The binder covers a surface of a BrnT family toxin that runs from the N-terminal loop, across several largely hydrophobic strands and a neighboring acidic loop, to the C-terminal helix and tail. All structures and binding effects described here are computed, and none has been tested by experiment.

Target sequence: MTLKPGIVSFDWDEGNLDKSRRKHGVTPEEAESVFSDEEGFVLPDERHSDQEERQVLFGKSDRQRHLFVVFTIRDSTVRIISARGMHRKEIVKYETIKKDTDV

Starting binder: SERVRSYYEAMIKIYEYQIYRLLGKGGASEEQLKKLAEFRKKMEEVLLEVEKTAKDEEEAIVKLYRGMRRAFKELMKLLRAR

Predicted complex (target, then binder):
Amino acid sequence: MTLKPGIVSFDWDEGNLDKSRRKHGVTPEEAESVFSDEEGFVLPDERHSDQEERQVLFGKSDRQRHLFVVFTIRDSTVRIISARGMHRKEIVKYETIKKDTDV
Amino acid sequence: SERVRSYYEAMIKIYEYQIYRLLGKGGASEEQLKKLAEFRKKMEEVLLEVEKTAKDEEEAIVKLYRGMRRAFKELMKLLRAR
Repeated sequence: MTLKPGIVSFDWDEGNLDKSRRKHGVTPEEAESVFSDEEGFVLPDERHSDQEERQVLFGKSDRQRHLFVVFTIRDSTVRIISARGMHRKEIVKYETIKKDTDV
Repeated sequence: SERVRSYYEAMIKIYEYQIYRLLGKGGASEEQLKKLAEFRKKMEEVLLEVEKTAKDEEEAIVKLYRGMRRAFKELMKLLRAR
């Protein structure tokens, strides 16, 4: 069995490149760093999943911010749709789930 | 369901991304590849058990995350020991 990279690239174009920076102060690089959070977890994006299978990554960035990252993934390419700071309820959920799964 | 499997697959890719970055350009030894194969088999076992026992999608996702994260943390501990 060979080592699989899981994610090979992040897809950025004019449609998403500056969107989160302009709206939420989250650069592409910081948003990508959330995928390296070993305690991050994915939940459905119930409000935005009517056509494309969008998912939400809850995790901490390399700047120690709790981020809510909406993304899609195809073939090992991730497209980040948006990234913003978590709301207080979302932070509580992240920390609760993290505690519930610490062994 | 399709949504539960979709979340499973996304989490697997994220875990694989993190494992790949841990092991780096040197790749994996044969011993590490055996541990990775066992991890992937465990992931499939977790998914199948959750699909059989969960009452609804929300419970399935929580159970899936708990089982997968437990196995992932154990794997990362083993990989870091070398």

The binder is an 82-residue, three-helix miniprotein. Helix 1 lies against the target's N-terminal loop and strands, helix 2 touches target Met1, and helix 3 presents basic side chains to the acidic loop and C-terminal region. Each round mutates the incumbent, the best design so far.

Round 1 makes I19W in helix 1, which is expected to hurt binding. Binder Ile19 only grazes target Leu3, and the tryptophan finds no lasting partner. Other contacts disappear, including the backbone hydrogen bond from binder Tyr17 to target Pro5, so the bulky ring may disturb how the helix sits.

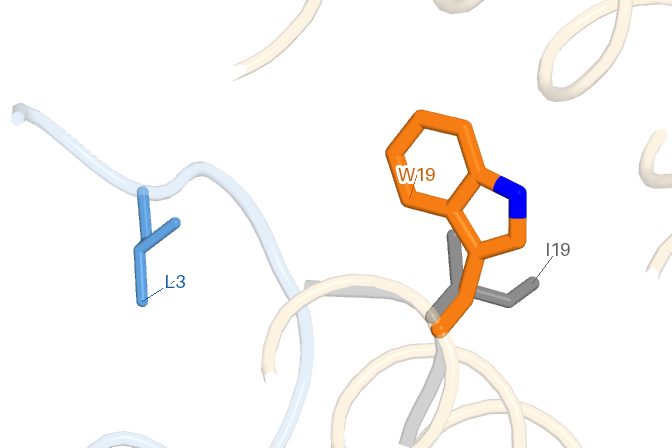
I19W beside target Leu3, with the old side chain in gray, the new one in orange and the target in blue. The close-ups each come from a single predicted structure, whose polar contacts are dashed; some don't hold up in repeat predictions, and the text doesn't count them.

Round 2 tries Y7R, and predicted binding is about the same. Tyr7, on binder helix 1, rests against target Val42. Arginine keeps that contact and stretches to Pro44 and Gln55, but the added reach brings no evident benefit.

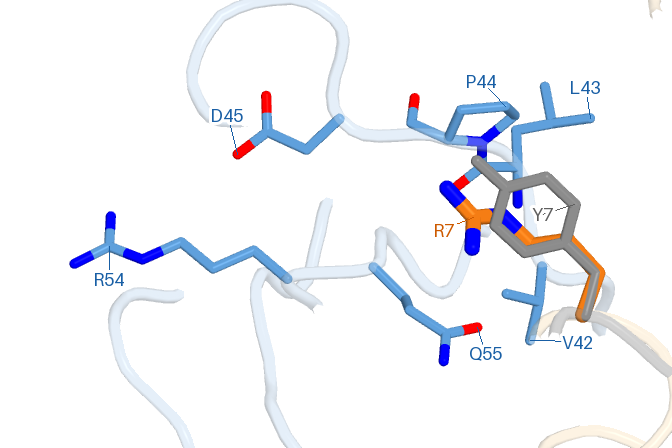
Y7R with target Val42, Leu43, Pro44 and Gln55.

In round 3, K13E, E16Q and R40Q together are expected to make little difference. Binder Glu13 still lies against target Ile73 and hydrogen-bonds to Ser76, Gln16 only brushes target Lys4, and Gln40 stays on target Met1. The original charges seem dispensable as a set.

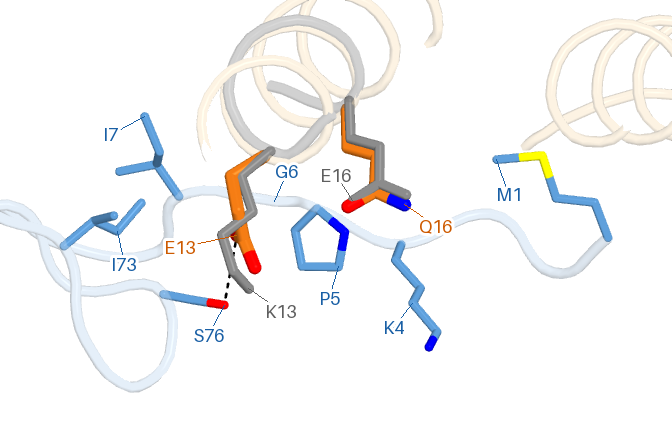
K13E and E16Q near target Lys4, Gly6, Ile73 and Ser76.

Round 4 combines Y17L, Q18L and Y65S, and the result is predicted to bind far worse. In the incumbent, Tyr17 nestles against target Ile7, Phe10 and Phe35, Gln18 hydrogen-bonds to the backbone of target Phe35 and Asp37, and Tyr65 meets target Phe41 and Ile97. The mutant cannot be placed reliably on the target. Losing both aromatic packing and polar anchoring is a plausible cause, though no single mutation can be blamed.

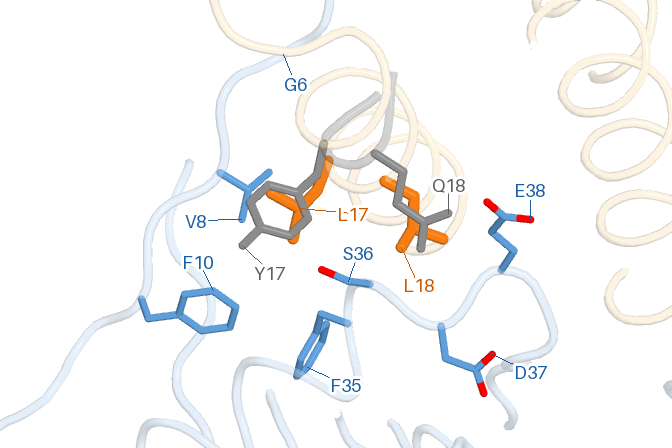
Y17L and Q18L with target Phe10 and Phe35 through Glu38.

Round 5 brings Y7N, which is expected to help. Where the binder's tyrosine leans on target Val42, asparagine hydrogen-bonds to that residue's backbone. A short amide is well suited to an exposed strand backbone, which may explain why it improves on tyrosine when arginine does not. This design becomes the incumbent.

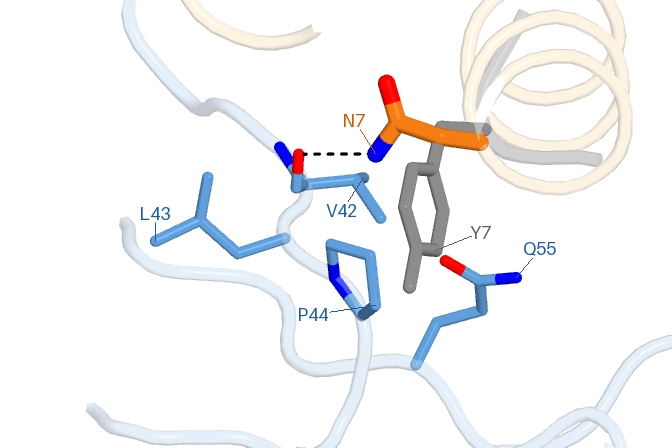
Y7N alongside target Val42, Leu43, Pro44 and Gln55.

With Y8F, M11A and V46I, the round 6 design is expected to be a stronger binder. Binder positions 8 and 46 have no lasting target contact before or after, while Ala11 gives up most of methionine's packing against target Phe41 and Val42. Binder Ser6 gains a hydrogen bond to target Gln55 and Asn7 settles against target Pro44, although binder Tyr17 and Tyr65 shed some contacts. Helix 1 may be reseating, but the mutations' effects cannot be separated. All three are carried forward.

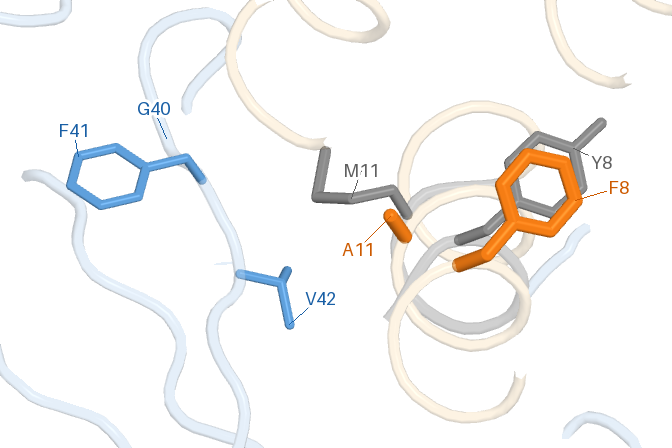
M11A and Y8F with target Gly40, Phe41 and Val42.

S6N, in round 7, leaves predicted binding essentially level. Binder Ser6 touches target Glu53 and hydrogen-bonds to Gln55, whereas asparagine only skims both. Binder Tyr17 regains target Phe10, perhaps compensating. The incumbent keeps its serine.

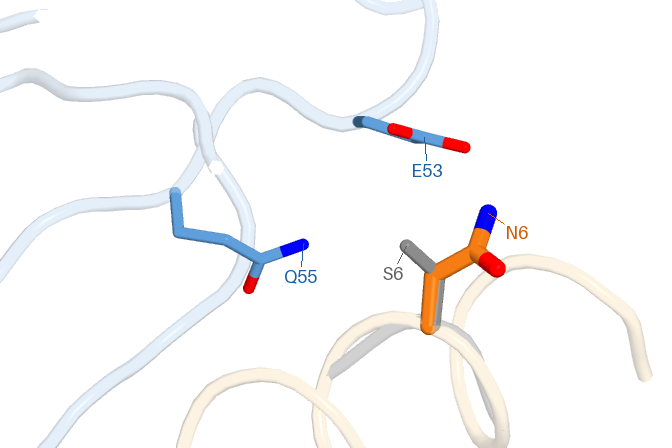
S6N next to target Glu53 and Gln55.

Round 8 introduces N7F, E16F and Y17I, a combination expected to hurt badly. Binder Phe7 spreads over target Val42, Leu43 and Pro44 but cannot make asparagine's hydrogen bonds to Val42 and Gln55. Binder Phe16 loses target Lys4, and Ile17 keeps target Phe35 but loses Ile7 and the backbone bond to Pro5. Hydrophobic contact apparently fails to replace these more specific interactions.

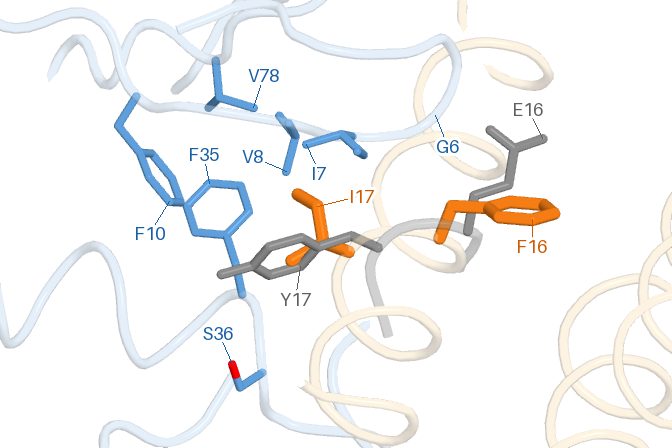
Y17I and E16F near target Ile7, Val8, Phe10 and Phe35.

Round 9 places F72R in helix 3, and the mutant is predicted to bind worse. Like the phenylalanine, arginine lies against target Glu38, and it adds a hydrogen bond to that residue's backbone, so the local contacts do not explain the decline. The cost may lie elsewhere: binder Gln18 and Arg70 lose packing, and binder Glu2 comes near the like-charged target Glu53.

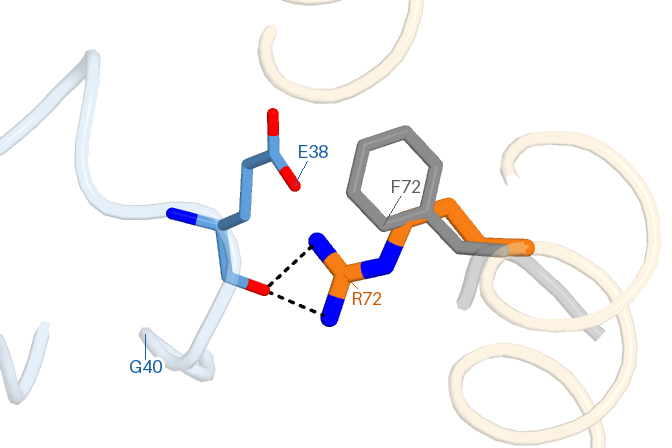
F72R beside target Glu38 and Gly40.

For round 10, E16V, Q18N and A37K are expected neither to help nor to hurt overall. Binder Val16 shifts from target Lys4 to Pro5 and Gly6, and Lys37 touches target Met1 as alanine does. The shorter Asn18 holds the backbone of target Phe35 but no longer Asp37. Binder Tyr17 also loses its bond to target Pro5, so that loss alone probably does not explain round 1.

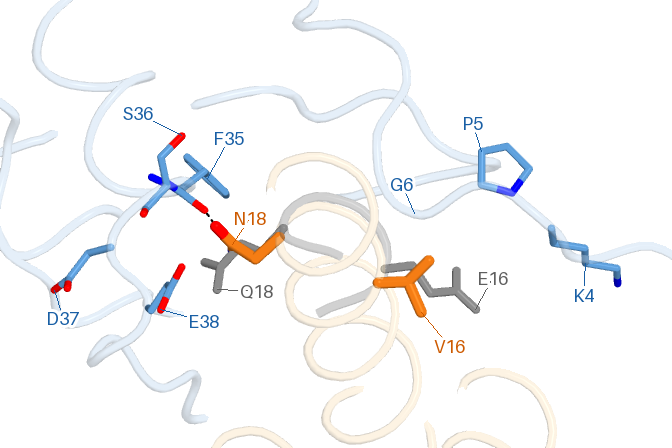
Q18N and E16V with target Lys4 through Gly6 and Phe35 through Glu38.

Round 11 makes E74S, with no appreciable change in predicted binding. Either side chain at this helix 3 position has only a glancing contact with target Val103, leaving little to gain or lose.

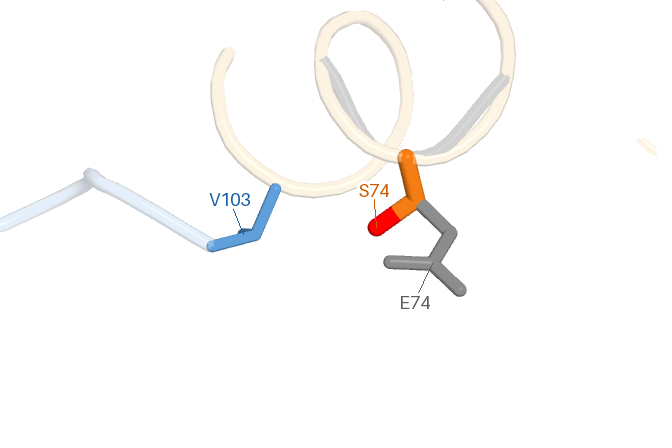
E74S near target Val103.

E16L, Q18M and R80I arrive together in round 12, giving what is expected to be a much weaker binder. No dependable bound arrangement emerges, so the new contacts are unknown. The replacements do remove the amide with which binder Gln18 grips the target backbone and the charge with which Arg80 pairs with target Glu38, and either could matter.

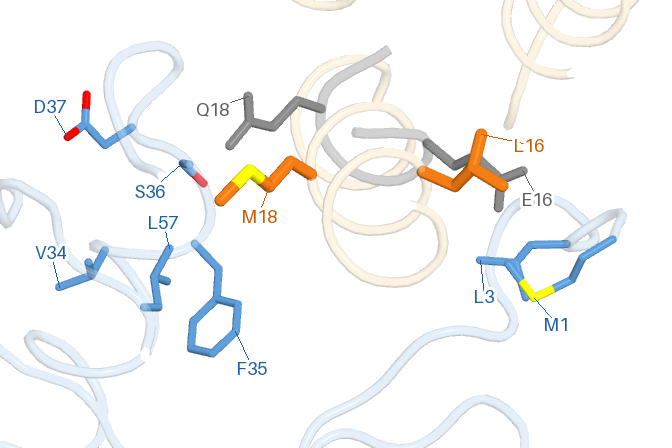
Q18M and E16L with target Leu3, Phe35, Ser36 and Asp37.

Round 13 tests N7S, Q18R and R66Y, and predicted binding is far worse. Binder Ser7 retains target Pro44 and Gln55 but loses the Val42 backbone bond. Arg18 still hydrogen-bonds to target Phe35 and Asp37, so those bonds alone are no guarantee. Binder Tyr66 trades a salt bridge with target Asp100 for a hydrogen bond and extra packing. The lost Val42 bond is a reasonable suspect, as are arginine's size and charge at position 18.

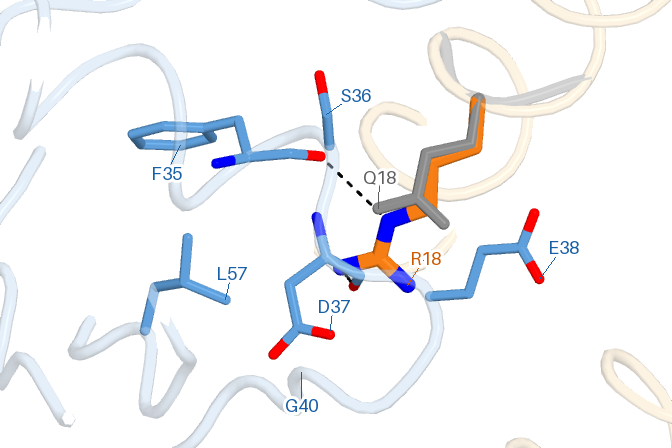
Q18R among target Phe35, Ser36, Asp37 and Glu38.

In round 14, Y20F, R66K and K77L yield a design predicted to bind about as well as the incumbent. Binder Phe20 covers target Leu3 and Pro5 as tyrosine does, suggesting that the hydroxyl adds little. Lys66 keeps target Thr101 without the Asp100 salt bridge, and binder position 77 remains at the fringe near target Val103.

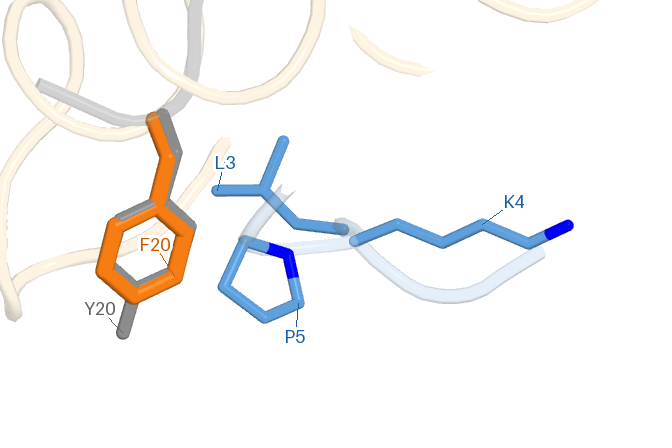
Y20F against target Leu3, Lys4 and Pro5.

Round 15 puts Y65P into helix 3, and the expected effect is roughly neutral. Binder Tyr65 contacts target Leu43 and Ile97, while proline keeps only Leu43. New contacts from binder Asn7 to target Leu43 and from Arg69 to the target's Glu38 backbone may offset the loss. Proline usually strains a helix, so this tolerance deserves caution.

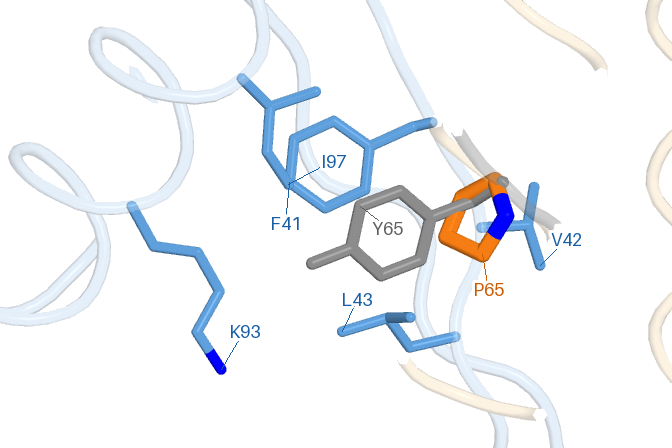
Y65P with target Phe41, Leu43 and Ile97.

Round 16 tries R21K in helix 1, and predicted binding holds steady. Lysine forms a hydrogen bond to target Ser36, which arginine scarcely reaches. Competition from water may make such a bond worth little, and the incumbent stands.

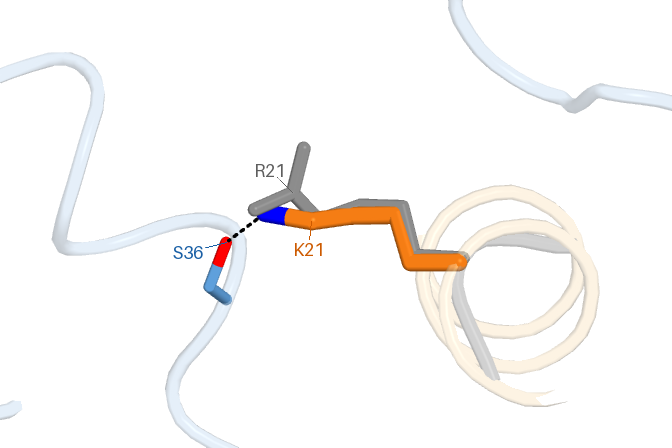
R21K beside target Ser36.

The best design is the round 6 incumbent, carrying Y7N, Y8F, M11A and V46I. It is predicted to bind far better than the starting design, and its interface is modeled with confidence.

Final binder: SERVRSNFEAAIKIYEYQIYRLLGKGGASEEQLKKLAEFRKKMEEILLEVEKTAKDEEEAIVKLYRGMRRAFKELMKLLRAR

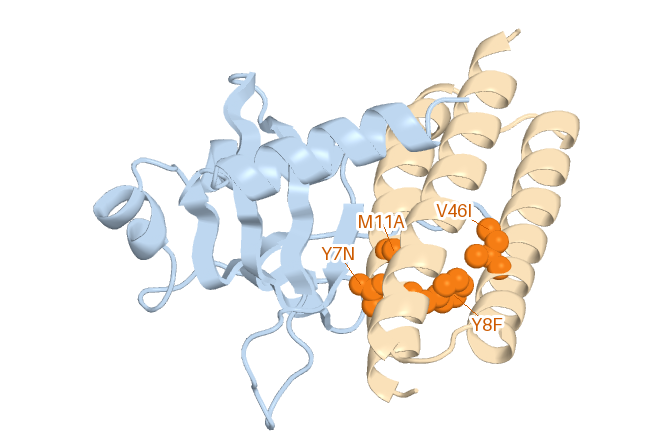
The final complex, with the target in pale blue, the binder in pale orange and the side chains that differ from the start as orange spheres.

The predictions favor a binder whose first helix combines hydrogen bonds to exposed target backbone with hydrophobic packing. The clearest preference is asparagine at position 7, facing the backbone of target Val42. An amide also seems to suit position 18, opposite target Phe35, since designs with leucine, methionine or arginine there all fare much worse, though always with other mutations present. Binder Ile14 and Tyr17 cover target Phe35, an aromatic ring at position 20 covers target Leu3 and Pro5, and alanine suffices at 11.

On helix 3, the favored design sets Arg69, Lys73 and Arg80 against the target's acidic Glu38, Glu39 and Asp102, and keeps phenylalanine at 72. Binder positions 6, 21, 65 and 74 each tolerate the single replacement tried. The predictions argue against tryptophan at 19, arginine at 72, and combinations that strip the amides from 7 or 18 or the ring from 17.